How can a protein grip a greasy patch that is ringed with charge? The site on this target, a response regulatory domain-containing protein from Alphaproteobacteria, sets helical leucines, methionines and an isoleucine among acidic side chains and a lysine. A binder has to cover the nonpolar surface while finding partners for any polar groups it takes out of water.

The target sequence is: MAASQKILLVEDEYLIRMLLEDMLDDLGYSVVGAAGSVSEASKLASSTECDVAILDVNLDGQEVFPVADILASRGLPFVFVTGYGGAGLPEQYRSRPTLQKPFQLDELSKTLDAILTQ

The starting binder, a nanobody, is: QVQLVESGGGLVQPGGSLRLSCAASGFTISDSLMTWVRQAPGKGPEWIAVIQGDQSASRTDSTKGRFTISRDNAKNTLYLQMTSLKPEDTALYYCAKVKIVGDKAEIEYRGPGTQVTVSS

Computed backbone of the complex, before any changes:
Amino acid sequence: MAASQKILLVEDEYLIRMLLEDMLDDLGYSVVGAAGSVSEASKLASSTECDVAILDVNLDGQEVFPVADILASRGLPFVFVTGYGGAGLPEQYRSRPTLQKPFQLDELSKTLDAILTQ
Amino acid sequence: QVQLVESGGGLVQPGGSLRLSCAASGFTISDSLMTWVRQAPGKGPEWIAVIQGDQSASRTDSTKGRFTISRDNAKNTLYLQMTSLKPEDTALYYCAKVKIVGDKAEIEYRGPGTQVTVSS
Repeated sequence: MAASQKILLVEDEYLIRMLLEDMLDDLGYSVVGAAGSVSEASKLASSTECDVAILDVNLDGQEVFPVADILASRGLPFVFVTGYGGAGLPEQYRSRPTLQKPFQLDELSKTLDAILTQ
Repeated sequence: QVQLVESGGGLVQPGGSLRLSCAASGFTISDSLMTWVRQAPGKGPEWIAVIQGDQSASRTDSTKGRFTISRDNAKNTLYLQMTSLKPEDTALYYCAKVKIVGDKAEIEYRGPGTQVTVSS
């Protein structure tokens, strides 16, 4: 990749957000925005210039899907992160990439690379 | 028997440096998600930095680059290198083994901590 790809990160658990930021930095990505609530994330999703978003499905008891709807309307790719498999995703998002927590650096790398090299 | 024992704390002047150590026994730190947490008087606990997997060091932390978490797998020891210390860094620092349960991070084991006091 000639330039750092830009990531919007949506994760409410601070330790997990920190872990993801560290993994993304190791992989050479740039986190250009981070949010821990649906409200904050919706604002960022509406305006932030990013190449891909990483969306934790459960944000402090709220589901991330309103944020996903905004990103989809902008044609921006995203991957879901969940503590359980993708079985609970709405029909329109069942084919989207999903990472199950906990995941390792190489799983994150492969998933993002596949999305960004399409 | 799992044990985590921190050392390296103490009194230091603003702008100084300290390296905290966390000796682990009863489990292998290289197989684990490990963190440093601090707790200042009257405040809740604060995650400082995290390391997992095959990482030997991590640059991302809550102090915007002043603190670096690392490990020595041969010694089964976790480190926190602290630089540019400020009075606001005064706290009890402890290391912890963390597990992810569903969408939450949970402390599985922690040490008793080592006190860091930054004062002129």

Numbering is sequential along each chain, and every edit is to the binder. All structures and outcomes here come from computation and interface scoring, with nothing measured by experiment. The starting design is the current lead until a trial beats it.

What does Lys104Arg in CDR3 do? It is about level by the score and is not kept. The lysine only grazes target Asp12, Glu13, Ile16 and Asp60, and the arginine only grazes Glu13 and Ile16, so little seems to be at stake in this pose.

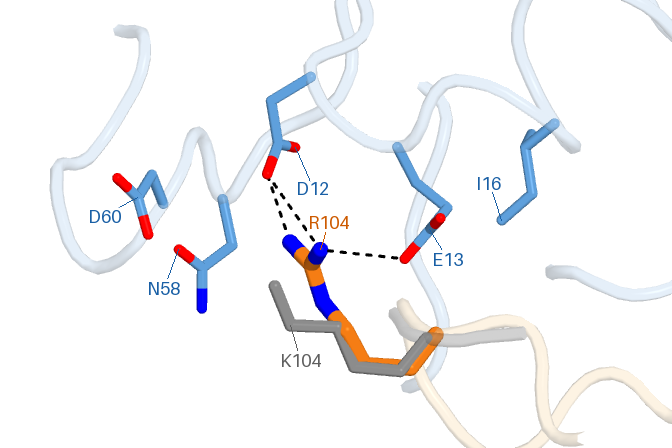
Lys104Arg near target Asp12, Glu13 and Asp60, with the old side chain gray, the new one orange and target residues blue. These views use one predicted model apiece and draw its polar contacts as dashes; a bond that most other predictions lack is treated as absent in the text.

What about Gln52Trp in CDR2 with Val98Leu in CDR3? The pair is inferior by the score. Binder Gln52 rests against target Leu19 and Met23 and hydrogen-bonds to the Phe103 backbone, while binder Val98 meets target Leu15. The variant cannot be placed reliably; added bulk is a plausible cause, but either edit could be responsible.

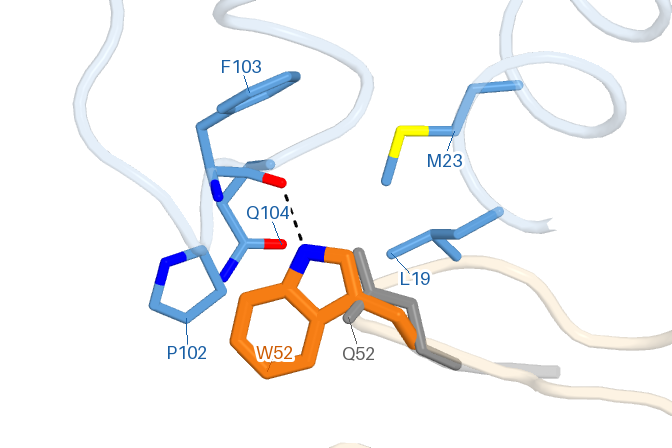
Gln52Trp beside target Leu19, Met23 and Phe103.

How does Val50Trp in CDR2 fare? By the score it is far inferior. The valine nestles against target Leu15, Met18 and Leu19, whereas tryptophan yields no dependable model of the complex. The patch is nonpolar, but probably has no room for a double ring.

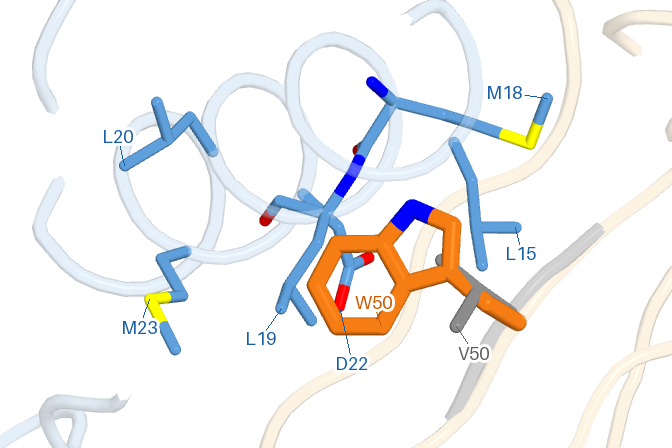
Val50Trp laid onto the earlier pose, with target Leu15, Met18 and Leu19.

Suppose CDR3 takes Ile100Glu and Gly102Ala? The result is inferior by the score. Binder Ile100 lies against target Ile16 and Pro102, and binder Gly102 skims target Gly83 and Lys101. The new contacts are uncertain. A charge on that nonpolar surface may be costly, though the alanine's part cannot be separated out.

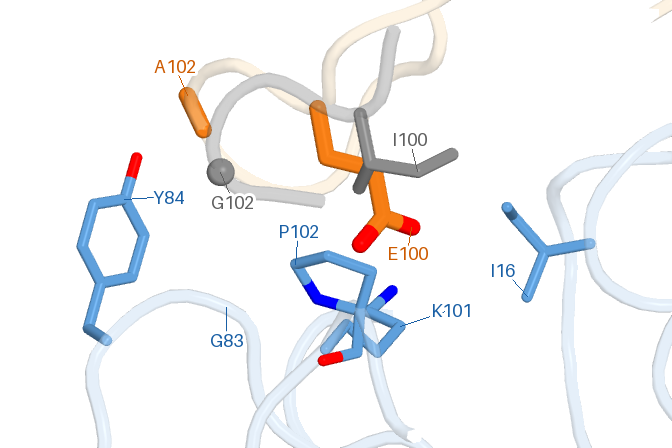
Ile100Glu and Gly102Ala with target Ile16, Gly83, Lys101 and Pro102.

What happens when Asp103Gly removes a CDR3 side chain? The score is essentially unchanged, and the aspartate stays. It touches target Asn58, hydrogen-bonds to the Gly83 backbone and forms a salt bridge with Lys101, but also sits near the target's negative Asp56. Glycine makes just a backbone hydrogen bond to Lys101. Perhaps relief from repulsion offsets the lost attractions.

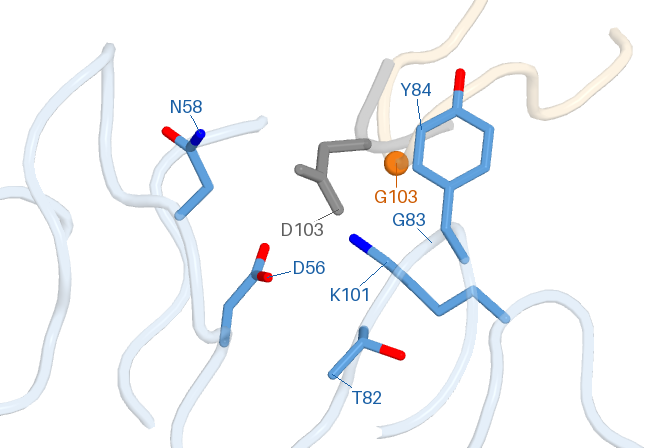
Asp103Gly among target Asp56, Asn58, Gly83 and Lys101.

And Val50Ile with Ser58Lys, both in CDR2? Together they are inferior by the score. The serine hydrogen-bonds to target Asp22; the lysine still contacts it and adds salt bridges to Asp25 and Asp26. The isoleucine, however, holds target Met18 and Leu19 without Leu15, and the binder's framework loses contacts with target Tyr14 and Asp22. Lost packing may outweigh the new charge pairs.

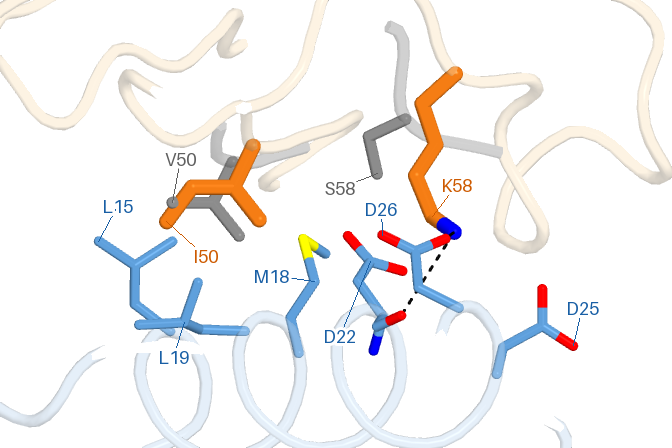
Val50Ile and Ser58Lys with target Leu15, Leu19, Asp22, Asp25 and Asp26.

Where does Gln52Tyr in CDR2 leave the design? It is superior by the score and becomes the current lead. Tyrosine gives up glutamine's contact with target Met23 and its backbone hydrogen bond, and lies across target Leu19, Pro102, Phe103 and Gln104. A flat ring seems suited to spanning helix and loop, although the pose also shifts and rearranges CDR2's hydrogen bonds.

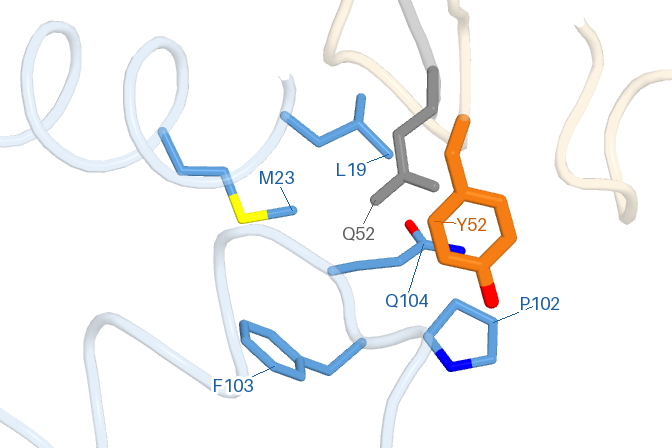
Gln52Tyr with target Leu19, Pro102, Phe103 and Gln104.

What if that position then takes Tyr52Val? This trial is far inferior by the score. No trustworthy pose emerges, and valine is presumably too short to reach from target Leu19 to the Pro102 loop as the ring does. Being nonpolar appears not to be enough.

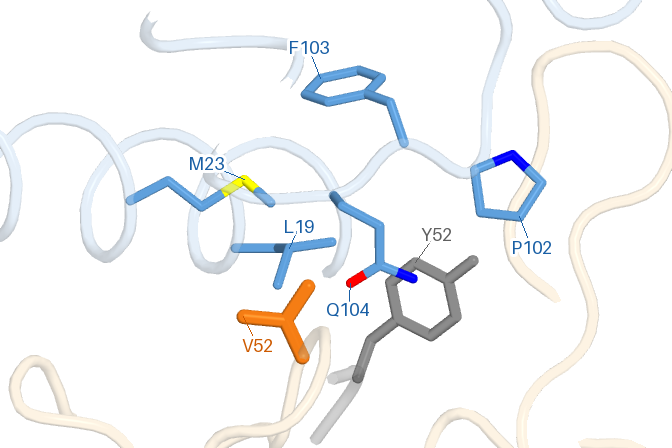
Tyr52Val with target Leu19, Pro102 and Phe103.

How do Arg59Tyr in CDR2 and Asp103Arg in CDR3 compare with the current lead? They are far inferior by the score. Binder Arg59 leans on target Tyr14, while binder Asp103 has hydrogen bonds to target Asn58, Thr82, Gly83 and Lys101. The variant's placement is unresolved. Arginine might crowd that pocket or repel Lys101, but neither edit is tested alone.

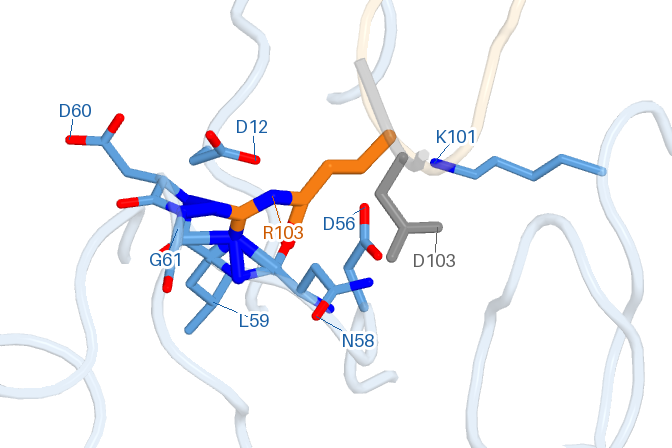
Asp103Arg near target Asp56, Asn58 and Lys101.

What comes of deleting a methyl group from CDR2 with Ala57Gly? The design is superior by the score, and the edit is carried forward. Alanine touches target Met18, whereas glycine has no stable contact. Elsewhere, binder Asp54 engages target Gln104 and Leu105, while binder Leu33 and Gln55 lose contacts. Glycine's flexibility may let the loop settle differently.

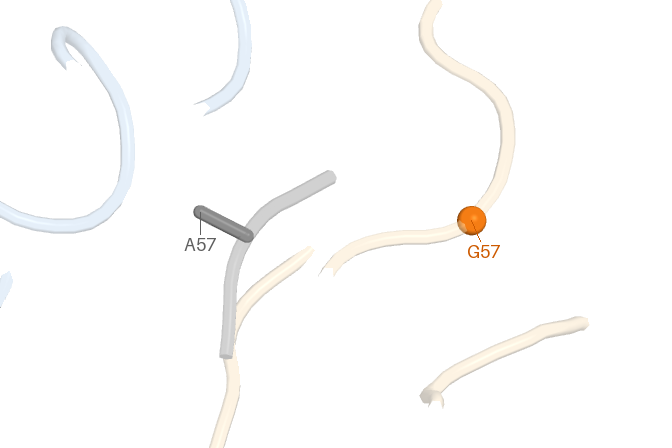
Ala57Gly, with the old binder laid onto the new pose and no target residue near enough to draw.

What follows from Gln55Ser and Ser58Gly in the same loop? Superior by the score, this pair joins the current lead. Binder position 55 stays against target Met23, while position 58 loses its hydrogen bond to target Asp22. Binder Ser56 gains hydrogen bonds to target Asp22 and Asp26, as binder Asp54 gives up its recent contacts. Smaller neighbours may bring Ser56 closer to the acids, though neither edit can take sole credit.

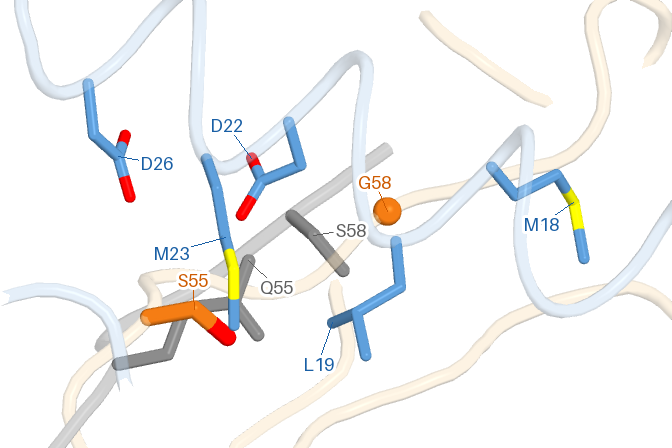
Gln55Ser and Ser58Gly with target Met18, Asp22, Met23 and Asp26.

How does CDR3 respond to Ile100Gln and Lys104Tyr? The variant is far inferior by the score. Isoleucine contacts target Ile16, Lys101 and Pro102, but glutamine retains only Pro102. Binder Lys104 by now forms salt bridges with target Asp12 and Asp60, whereas tyrosine merely brushes Glu13. Both nonpolar cover and charge pairing shrink, and either loss could matter.

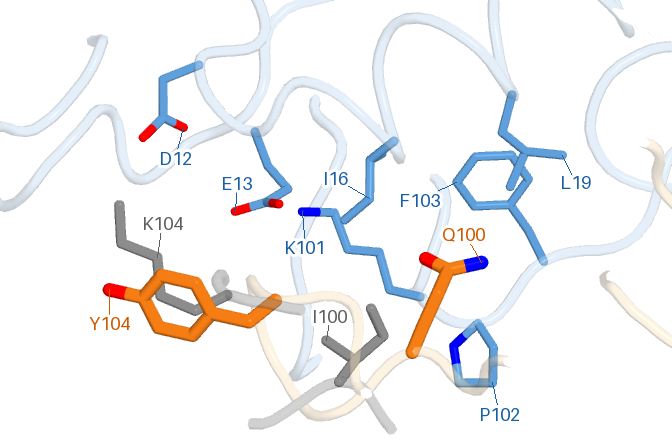
Ile100Gln and Lys104Tyr with target Asp12, Glu13, Ile16 and Pro102.

What is the effect of Ser55Tyr in CDR2? By the score, it is far inferior. Serine touches only target Met23, while tyrosine also reaches Asp22, Asp26 and Leu105 and hydrogen-bonds to Asp26. Yet binder Ser56 loses hydrogen bonds to both acids, which suggests that the ring gains its contacts by displacing better ones.

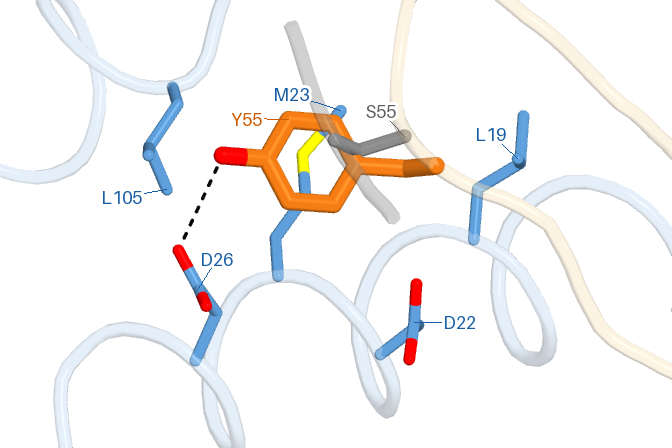
Ser55Tyr with target Asp22, Met23, Asp26 and Leu105.

What about Thr35Lys in CDR1 with Gly57Lys in CDR2? The combination is far inferior by the score. The threonine scarcely reaches target Leu15, and the glycine's backbone now hydrogen-bonds to target Asp22. Without a credible pose for the variant the cause stays open, but nearby acids evidently do not guarantee that lysines help.

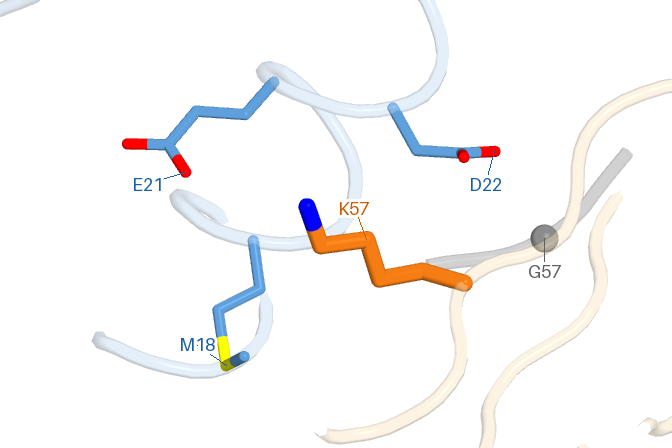
Gly57Lys beside target Met18, Glu21 and Asp22.

How does Lys104Arg in CDR3 fare on the current lead? This time it is inferior by the score. Lysine pairs with target Asp12 and Asp60, and arginine with Asp12 and Glu13. The charge is the same, so geometry probably matters now that this position is engaged, as it hardly is in the starting design.

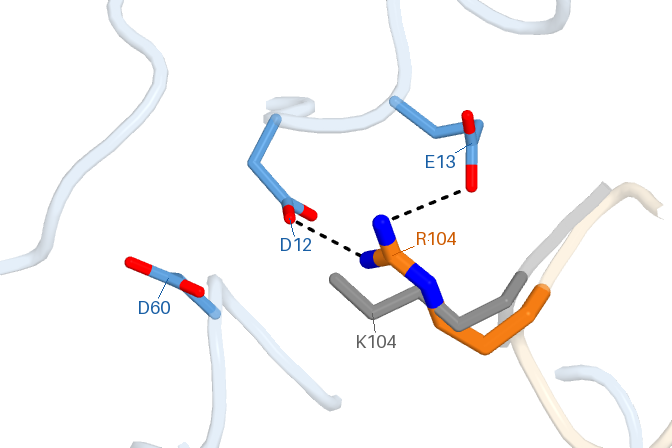
Lys104Arg with target Asp12, Glu13 and Asp60.

Suppose Asp54Tyr in CDR2 accompanies Gly102Asn in CDR3? That design is inferior by the score. Either residue at binder position 54 only skims target Gln104 and Leu105. Asparagine turns glycine's faint contact with target Tyr84 into packing and a hydrogen bond, while binder Ser55 trades target Met23 for Asp22. These contacts do not clearly explain the decline.

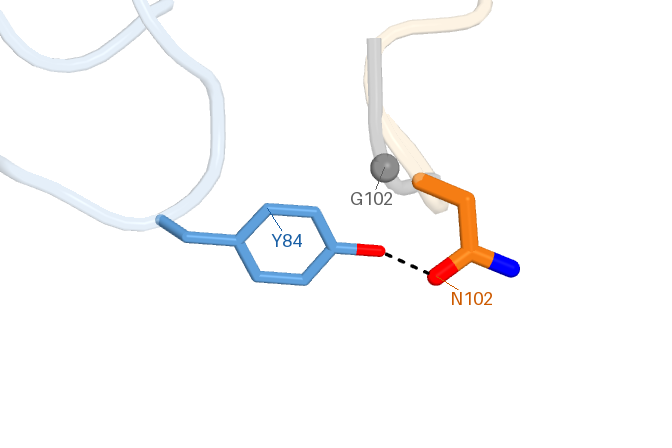
Gly102Asn beside target Tyr84.

What do Tyr52Asn and Gly58Tyr do within CDR2? They leave the design far inferior by the score. Where glycine has only glancing contacts, the new tyrosine meets target Met18, Glu21 and Asp22. Asparagine, however, loses the old ring's hold on the target's Pro102 loop, and binder Lys104 parts from target Asp60. Losing Tyr52 is a likely contributor, given the result of Tyr52Val.

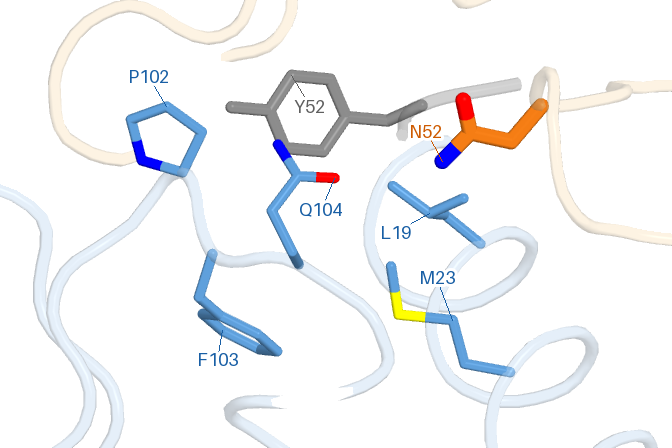
Tyr52Asn with target Leu19, Met23, Pro102 and Phe103.

The best design overall carries Gln52Tyr, Gln55Ser, Ala57Gly and Ser58Gly. It is far superior to the start by the score, and its interface is predicted with confidence.

Its sequence is: QVQLVESGGGLVQPGGSLRLSCAASGFTISDSLMTWVRQAPGKGPEWIAVIYGDSSGGRTDSTKGRFTISRDNAKNTLYLQMTSLKPEDTALYYCAKVKIVGDKAEIEYRGPGTQVTVSS

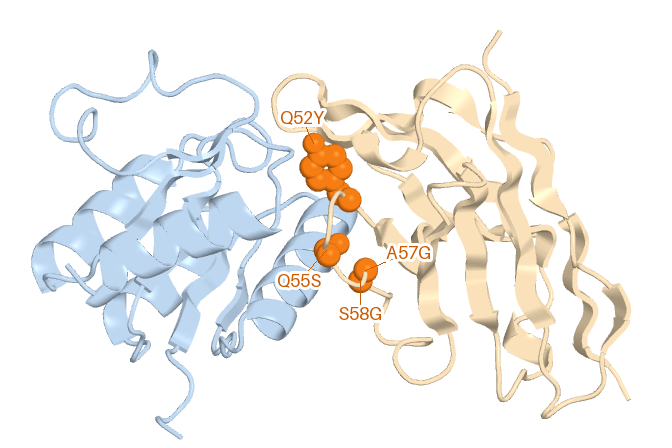
The final complex, with the target pale blue, the binder pale orange and the side chains that differ from the start as orange spheres.

What, then, does this target want? The predictions favor a closely fitted nonpolar centre, with binder Trp47, Val50, Val98 and Ile100 covering target Tyr14, Leu15, Ile16, Met18 and Leu19, and a tyrosine at binder position 52 reaching the target's Pro102 loop. They favor small residues at binder positions 55, 57 and 58, around a Ser56 that hydrogen-bonds to target Asp22 and Asp26. In CDR3 they favor lysine at 104, facing target Asp12 and Asp60. Binder Asp103 pairs with target Lys101, although glycine serves about as well there in the starting design.

The predictions disfavor bulky rings at binder positions 50 and 55 and short side chains at 52. On the weaker evidence of paired edits, they also disfavor polar residues at 100 and long basic ones at 57, 58 or 103. Above all, they warn against adding a contact at the expense of those its neighbours already make.